Client: A tryptophan on a helix of 6-carboxy-5,6,7,8-tetrahydropterin synthase offers its broad ring to my nanobody.

The target is: MRFRSTKTYGHDIGLSCCFRQWRSTSHCKFLHGYALAVHLEFEADDLDARSWVMDFGSLKPVRRWLEQTFDHKTLVAADDPLLSQMQAMDELGLIQLVVLPRVSCEAFADHIFAWVSGWLADQSLSPRIQLAEVHVREHGANAAKALA

The starting nanobody is: QVQLVESGGGSVQAGGSLRLSCAASGSTKLLISMGWFRQAPGKEREGVAALSKEVGLTYYANSVKGRFTVSLDNAKNTVYLQMNSLKPEDTALYYCAATSPGIVSRWRGSGWDYWGQGTQVTVSA

Folding the sequences together gives this model.
Amino acid sequence: MRFRSTKTYGHDIGLSCCFRQWRSTSHCKFLHGYALAVHLEFEADDLDARSWVMDFGSLKPVRRWLEQTFDHKTLVAADDPLLSQMQAMDELGLIQLVVLPRVSCEAFADHIFAWVSGWLADQSLSPRIQLAEVHVREHGANAAKALA
Amino acid sequence: QVQLVESGGGSVQAGGSLRLSCAASGSTKLLISMGWFRQAPGKEREGVAALSKEVGLTYYANSVKGRFTVSLDNAKNTVYLQMNSLKPEDTALYYCAATSPGIVSRWRGSGWDYWGQGTQVTVSA
């Protein structure tokens, strides 16, 4: 028997960010913004003494990291040819810049998956508790998932 | 938790050099950005130089470009600040900082989770 517990950080928590895909030939090449929703699924083969997969109260560091990464941030790919202009805006206090290897809904899901999985290991919660899925939603129409 | 310990501060004449070191210990594998801030008397704390381990980028305040170099020894979990051609206006308390997000913001320390106690750098005319 396997169990999954889910944690949702809905659009209402305000992970308000902007980014662009500089390689795009479409409107996605322009900076554009979303309040992301993030859904996490944790899996275990058993329940603990409290009949839980995990204690949701222990997830405050995950929320803090999500906020530090996305909330009121401009996210830019490290290879974006306009990175220096983005850095100049950050220097002026116009934006709060976060530089990632890649930027896209899928890349955000992957990035969150890696960090949360590392965090589970750091807290000695894995291997019993493993991250099965990260689901990142830009808005009602578009989302992406990273799966174990 | 992460602990950061700075060393290498001191007094030097204008034109001289110093190398600051910051050794990180604890849960360091989650750290993505490391960097240096400074605060001179009567001024706000400002970013000096930063480095992202994830993407290999470095960042420098305009006032130190060409004179300071930030670098990382991953094996020792130690970040360095090589300060050359020092000027009296570089006199400040220098802090090491680290965080998990790929932040390369230099003028406020907002979003940096871990800080050292600071090491004094004094540059005489």

Consultant: That is target Trp115, numbering each chain sequentially rather than by an antibody scheme. All structures and binding effects here are computed, with nothing measured.

Client: What does the first trial, S52N in CDR2, do?

Consultant: Predicted binding is improved. Ser52 has no stable contact, whereas Asn52 hydrogen-bonds to the backbone of target Val99. The longer amide probably reaches a strand that serine cannot. This design becomes the incumbent, the best so far, on which mutations build.

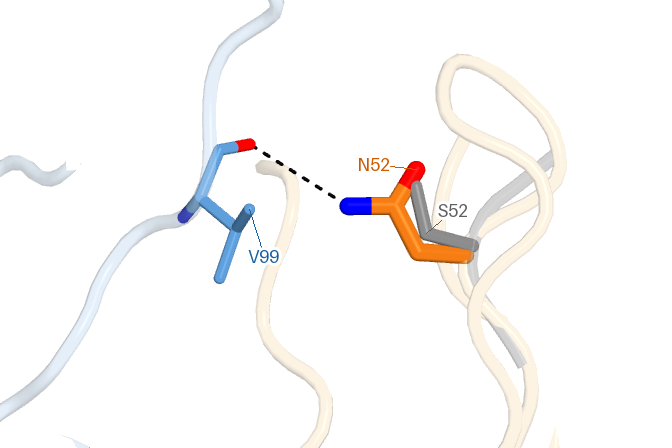
S52N beside target Val99, with the old side chain gray, the new one orange and target residues blue. These views use one predicted model apiece and draw its polar contacts as dashes; only those that persist from model to model count as bonds in the text.

Client: And I32N+E54L, in CDR1 and CDR2?

Consultant: The modelled interface improves, so both are kept. Glu54 packs against target Pro101 alone; Leu54 adds Leu100 and His111, plausibly because this largely nonpolar patch suits leucine better than a charge. Asn32 only grazes target His111 and Trp115, while binder Leu30 gains a backbone hydrogen bond to Trp115. Neither mutation can take sole credit.

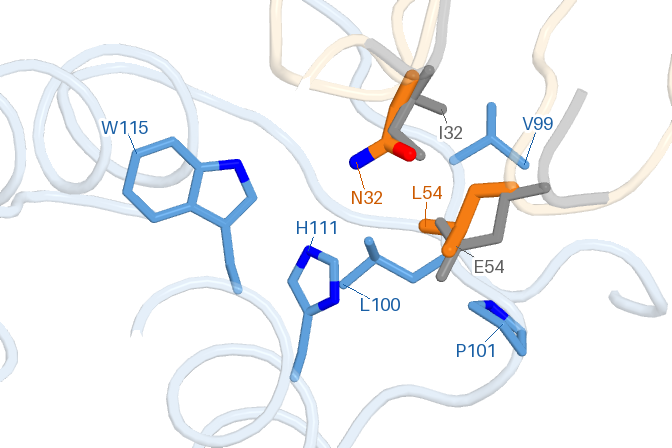
E54L+I32N near target Leu100, Pro101, His111 and Trp115.

Client: What about T99R+S110D in CDR3?

Consultant: Predicted binding is sharply reduced. The old residues brush target Gln68 and Gln96, and the charged replacements find no steady partner. Despite some new packing elsewhere, binder Gly102 loses its backbone hydrogen bond to target Val99, suggesting that the loop shifts.

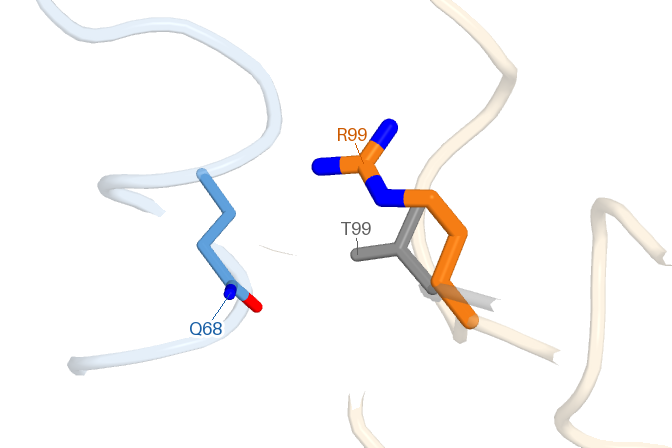
T99R near target Gln68.

Client: How does S100E+D113K fare, also in CDR3?

Consultant: The modelled interface deteriorates badly. Binder Asp113 forms a salt bridge with target Arg64 and a hydrogen bond to Gln68; lysine loses both, as might be expected of a positive charge near arginine. Glu100, like the serine before it, only skims the target's tryptophans.

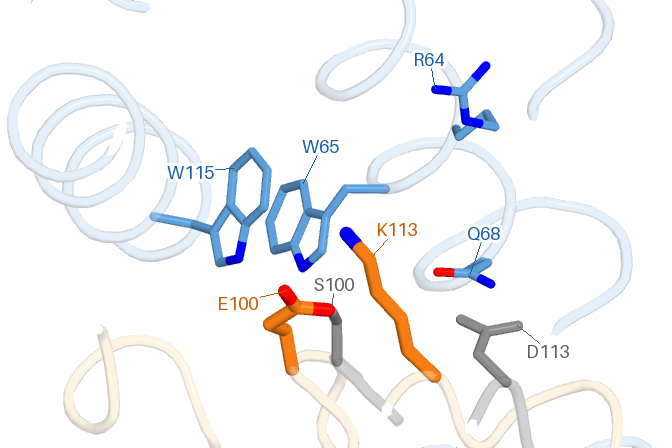
S100E+D113K with target Arg64, Trp65, Gln68 and Trp115.

Client: And S100P+P101V, which moves that loop's proline back one place?

Consultant: The pair is predicted to improve binding and joins the incumbent. Pro100 packs against target Trp65 and Trp115, which serine merely brushes, and makes a backbone hydrogen bond to Trp65. Proline's ring suits aromatic faces and may also steady the loop. Val101 keeps the packing on target Gln68 and adds Val98. Elsewhere, binder Ser105 gains a hydrogen bond to target Asp90, though Leu54 slips off target Leu100 and Pro101.

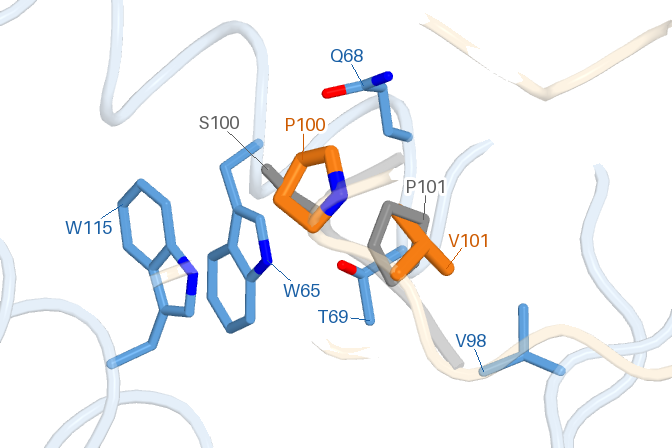
S100P+P101V with target Trp65, Gln68, Val98 and Trp115.

Client: What comes of V55T+R106S+W107F, across CDR2 and CDR3?

Consultant: Predicted binding is essentially unchanged, so the incumbent stays. Thr55 keeps valine's packing on target Ala78, Leu100 and Pro101 and adds Val99. Ser106 trades arginine's contacts with target Gln96 and Leu97 for a backbone hydrogen bond to Asp90. Phe107, lacking tryptophan's ring NH, loses the hydrogen bond and packing with target Glu91. Gains and losses may cancel.

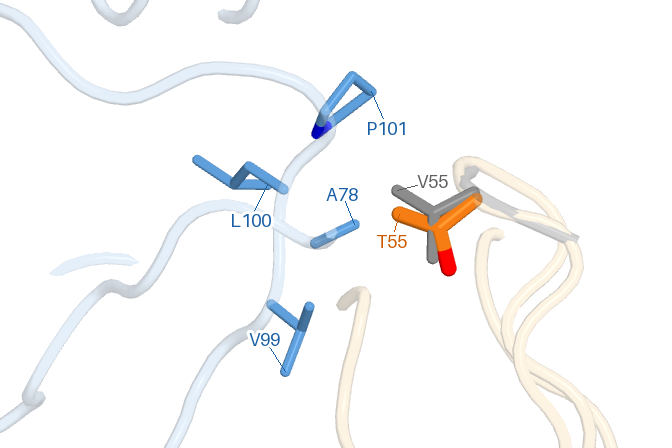
V55T against target Ala78, Val99, Leu100 and Pro101.

Client: And T99D+P100N in CDR3?

Consultant: These are predicted to impair binding. Asn100 retains the backbone hydrogen bond to target Trp65 but packs only on Trp115, and position 99 remains without a partner. Binder Gly102 and Arg106 lose their hydrogen bonds to the target strand, perhaps because the loop is looser without proline.

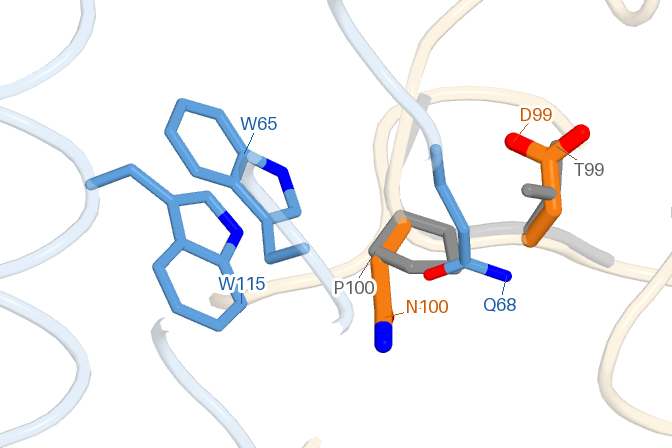
P100N+T99D near target Trp65, Gln68 and Trp115.

Client: What does G102L do on its own?

Consultant: Predicted binding is greatly reduced. Leucine packs on target Val98 and Leu100, but glycine's backbone hydrogen bond to Val99 disappears. A bulky side chain probably holds the two backbones apart, and the added packing does not compensate.

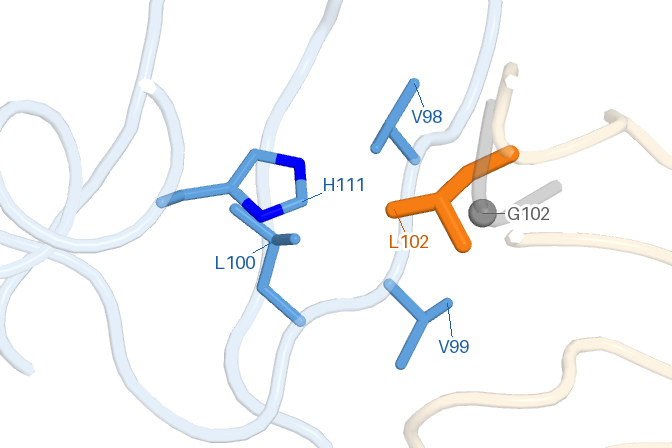
G102L beside target Val98, Val99 and Leu100.

Client: How about L30K+P100A, in CDR1 and CDR3?

Consultant: The modelled interface deteriorates severely. Leu30 lies against target Trp115, Gly118, Trp119 and Asp122; lysine keeps only the Trp115 packing and drops the backbone hydrogen bond. Binder Ser27 also lets go of Asp122. The small Ala100 still hydrogen-bonds to target Trp65 but no longer packs on it. Either loss of nonpolar contact could be responsible.

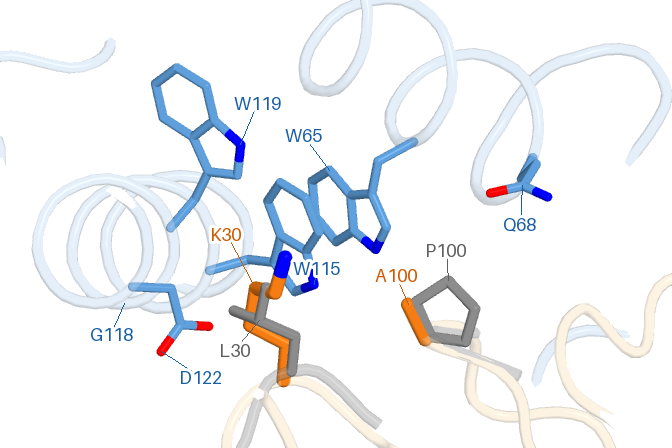
L30K+P100A with target Trp65, Trp115, Trp119 and Asp122.

Client: And S105D+R106D in CDR3?

Consultant: Predicted binding is reduced. Asp105 replaces a hydrogen bond to target Asp90 with a negative charge close to both Asp90 and Glu91, where repulsion is likely. Asp106 hardly reaches Asp90 and gives up arginine's packing on target Gln96 and its hydrogen bond to the Leu97 backbone.

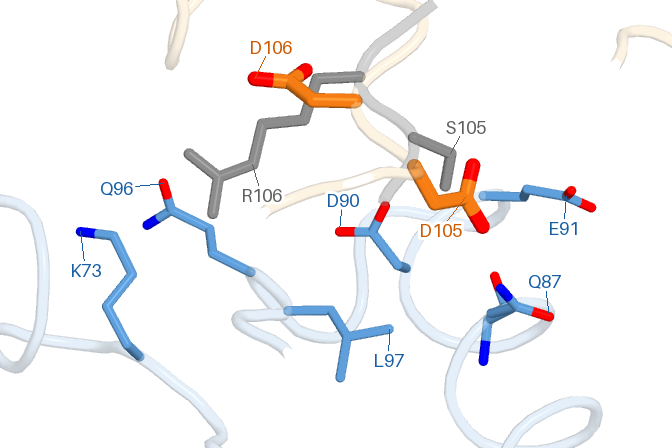
S105D+R106D near target Asp90, Glu91, Gln96 and Leu97.

Client: What happens with L30Y+T99I?

Consultant: They are predicted to impair binding substantially. Tyr30 preserves leucine's contacts with target Trp115 and Asp122 but misses Gly118 and Trp119, so a flat ring may fit this helix less well. Ile99 just grazes target Gln68, and binder Arg106 loses its hydrogen bond to Leu97.

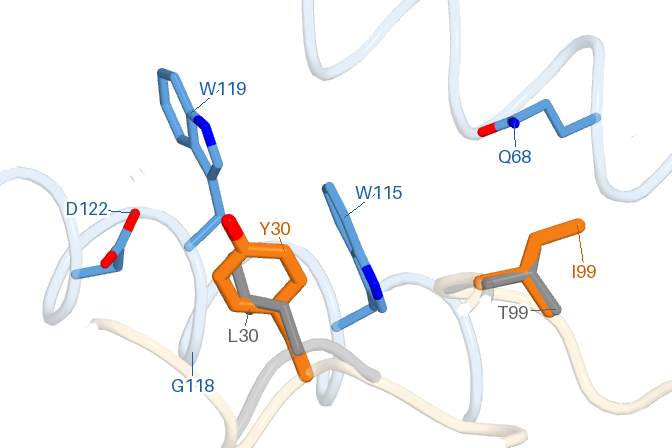
L30Y+T99I with target Gln68, Trp115, Gly118 and Trp119.

Client: And L30F+T99L, at the same positions?

Consultant: Again the modelled interface deteriorates markedly. Phe30 also misses target Gly118 and Trp119, and loses the backbone hydrogen bond to Trp115. Leu99 finds no stable contact, while binder Arg106 and Trp107 lose their hydrogen bonds. Both aromatics arrive with a change at binder Thr99, so the blame cannot be divided.

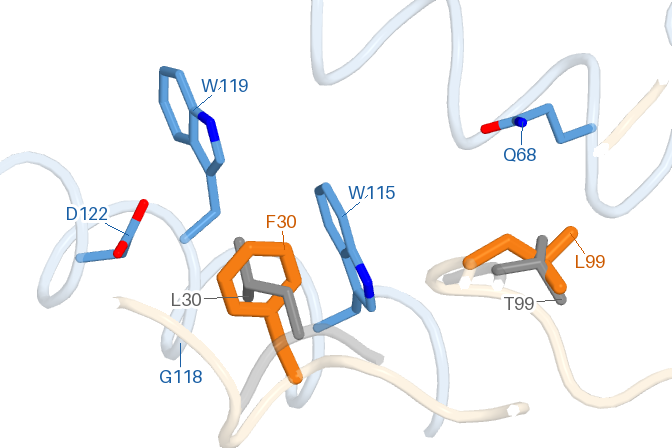
L30F+T99L with target Gln68, Trp115, Gly118 and Trp119.

Client: What about V55T+V104L+G111D, in CDR2 and CDR3?

Consultant: Predicted binding is improved, making this the new incumbent. Thr55 again adds target Val99, and binder Leu54 regains target Pro101. Yet Leu104 loses valine's packing on target Gln87 and Val99, and Asp111 only brushes Gln96, where glycine has no steady contact. Similar CDR2 gains appear in the earlier, neutral V55T trial, so the contacts do not fully explain this result.

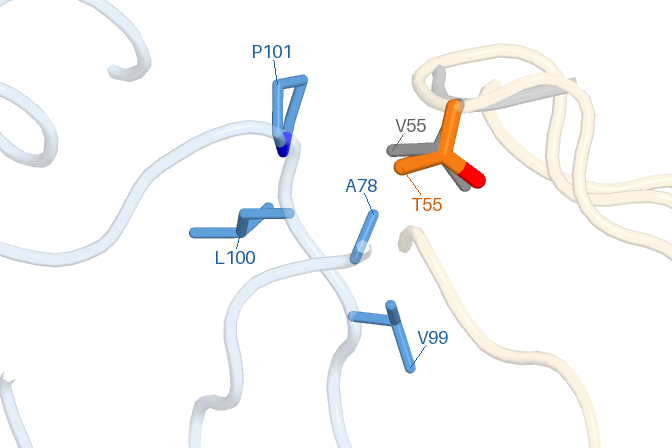
V55T with target Ala78, Val99, Leu100 and Pro101.

Client: And L54S+V101Q+G102S?

Consultant: This combination is predicted to impair binding heavily. Ser54 gives up leucine's packing on target Pro101 and His111. Gln101 gains a hydrogen bond to target Gln68 but leaves Val98, and Ser102 bonds to His111 instead of the Val99 backbone. Binder Asn52 loses Val99 too. The new polar contacts seem a poor exchange for nonpolar packing and a hold on the strand.

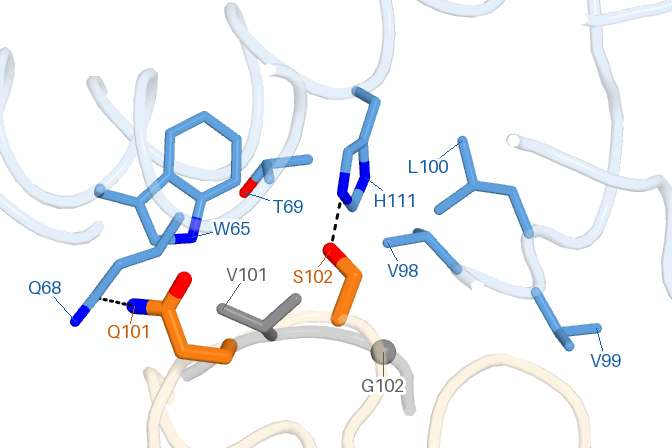
G102S+V101Q near target Gln68, Val98, Val99 and His111.

Client: What does L30H+L54N+R106D give, with a mutation in each CDR?

Consultant: Predicted binding is drastically reduced, and the nanobody cannot be placed reliably, so new contacts cannot be described. Removing both leucines from their target patches, along with the arginine that bonds to target Leu97, plausibly takes away too much at once.

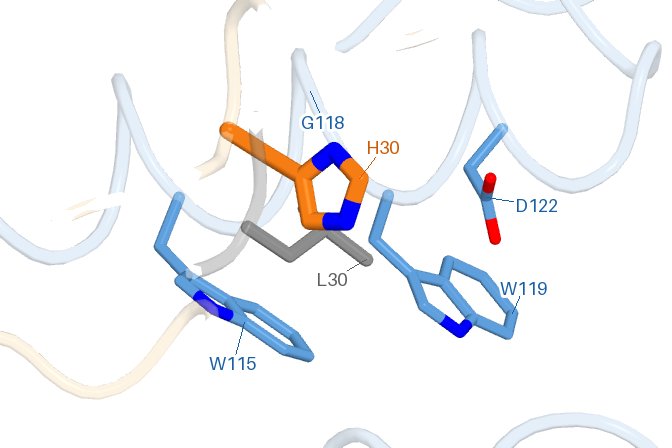
L30H with target Trp115, Gly118, Trp119 and Asp122.

Client: Which design is best overall?

Consultant: The one carrying I32N+S52N+E54L+V55T+S100P+P101V+V104L+G111D. Its predicted binding is greatly improved over the start, and its interface is modelled with confidence.

Its sequence is: QVQLVESGGGSVQAGGSLRLSCAASGSTKLLNSMGWFRQAPGKEREGVAALNKLTGLTYYANSVKGRFTVSLDNAKNTVYLQMNSLKPEDTALYYCAATPVGILSRWRGSDWDYWGQGTQVTVSA

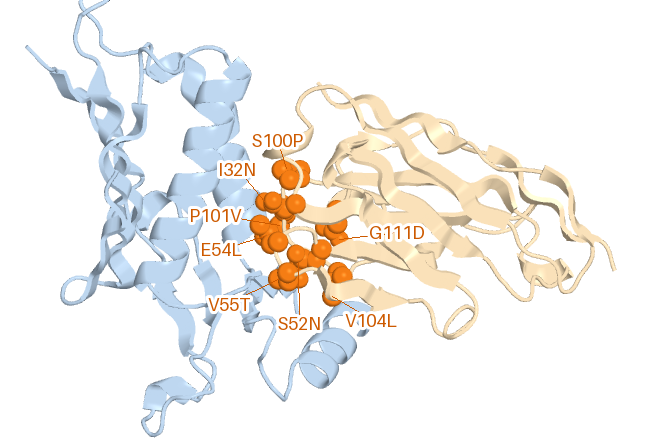
The final complex, with the target pale blue, the binder pale orange and side chains that differ from the start as orange spheres.

Client: So what does this target want from a binder?

Consultant: The predictions favor a hold on the backbone of target Val99, through binder Asn52 and a glycine at 102. They favor nonpolar side chains of fitting shape: Leu30 against target Trp115 and Trp119, Pro100 against Trp65 and Trp115, Val101 on Val98, and Leu54 on Pro101 and His111, with a compact threonine or valine at 55.

Among polar contacts, they favor binder Asp113 paired with target Arg64, Ser105 bonding to Asp90, and probably Trp107 bonding to Glu91 and Arg106 to Leu97, although those last two are replaced together in a neutral trial.

They disfavor bulk at binder position 102, acids at 105 and 106, a positive charge at 113, and aromatic or polar replacements for Leu30. Every trial that changes binder Thr99 also fares worse, despite its scant contact. Apart from the glycine, these warnings rest on combined mutations, so they are less certain for any single position.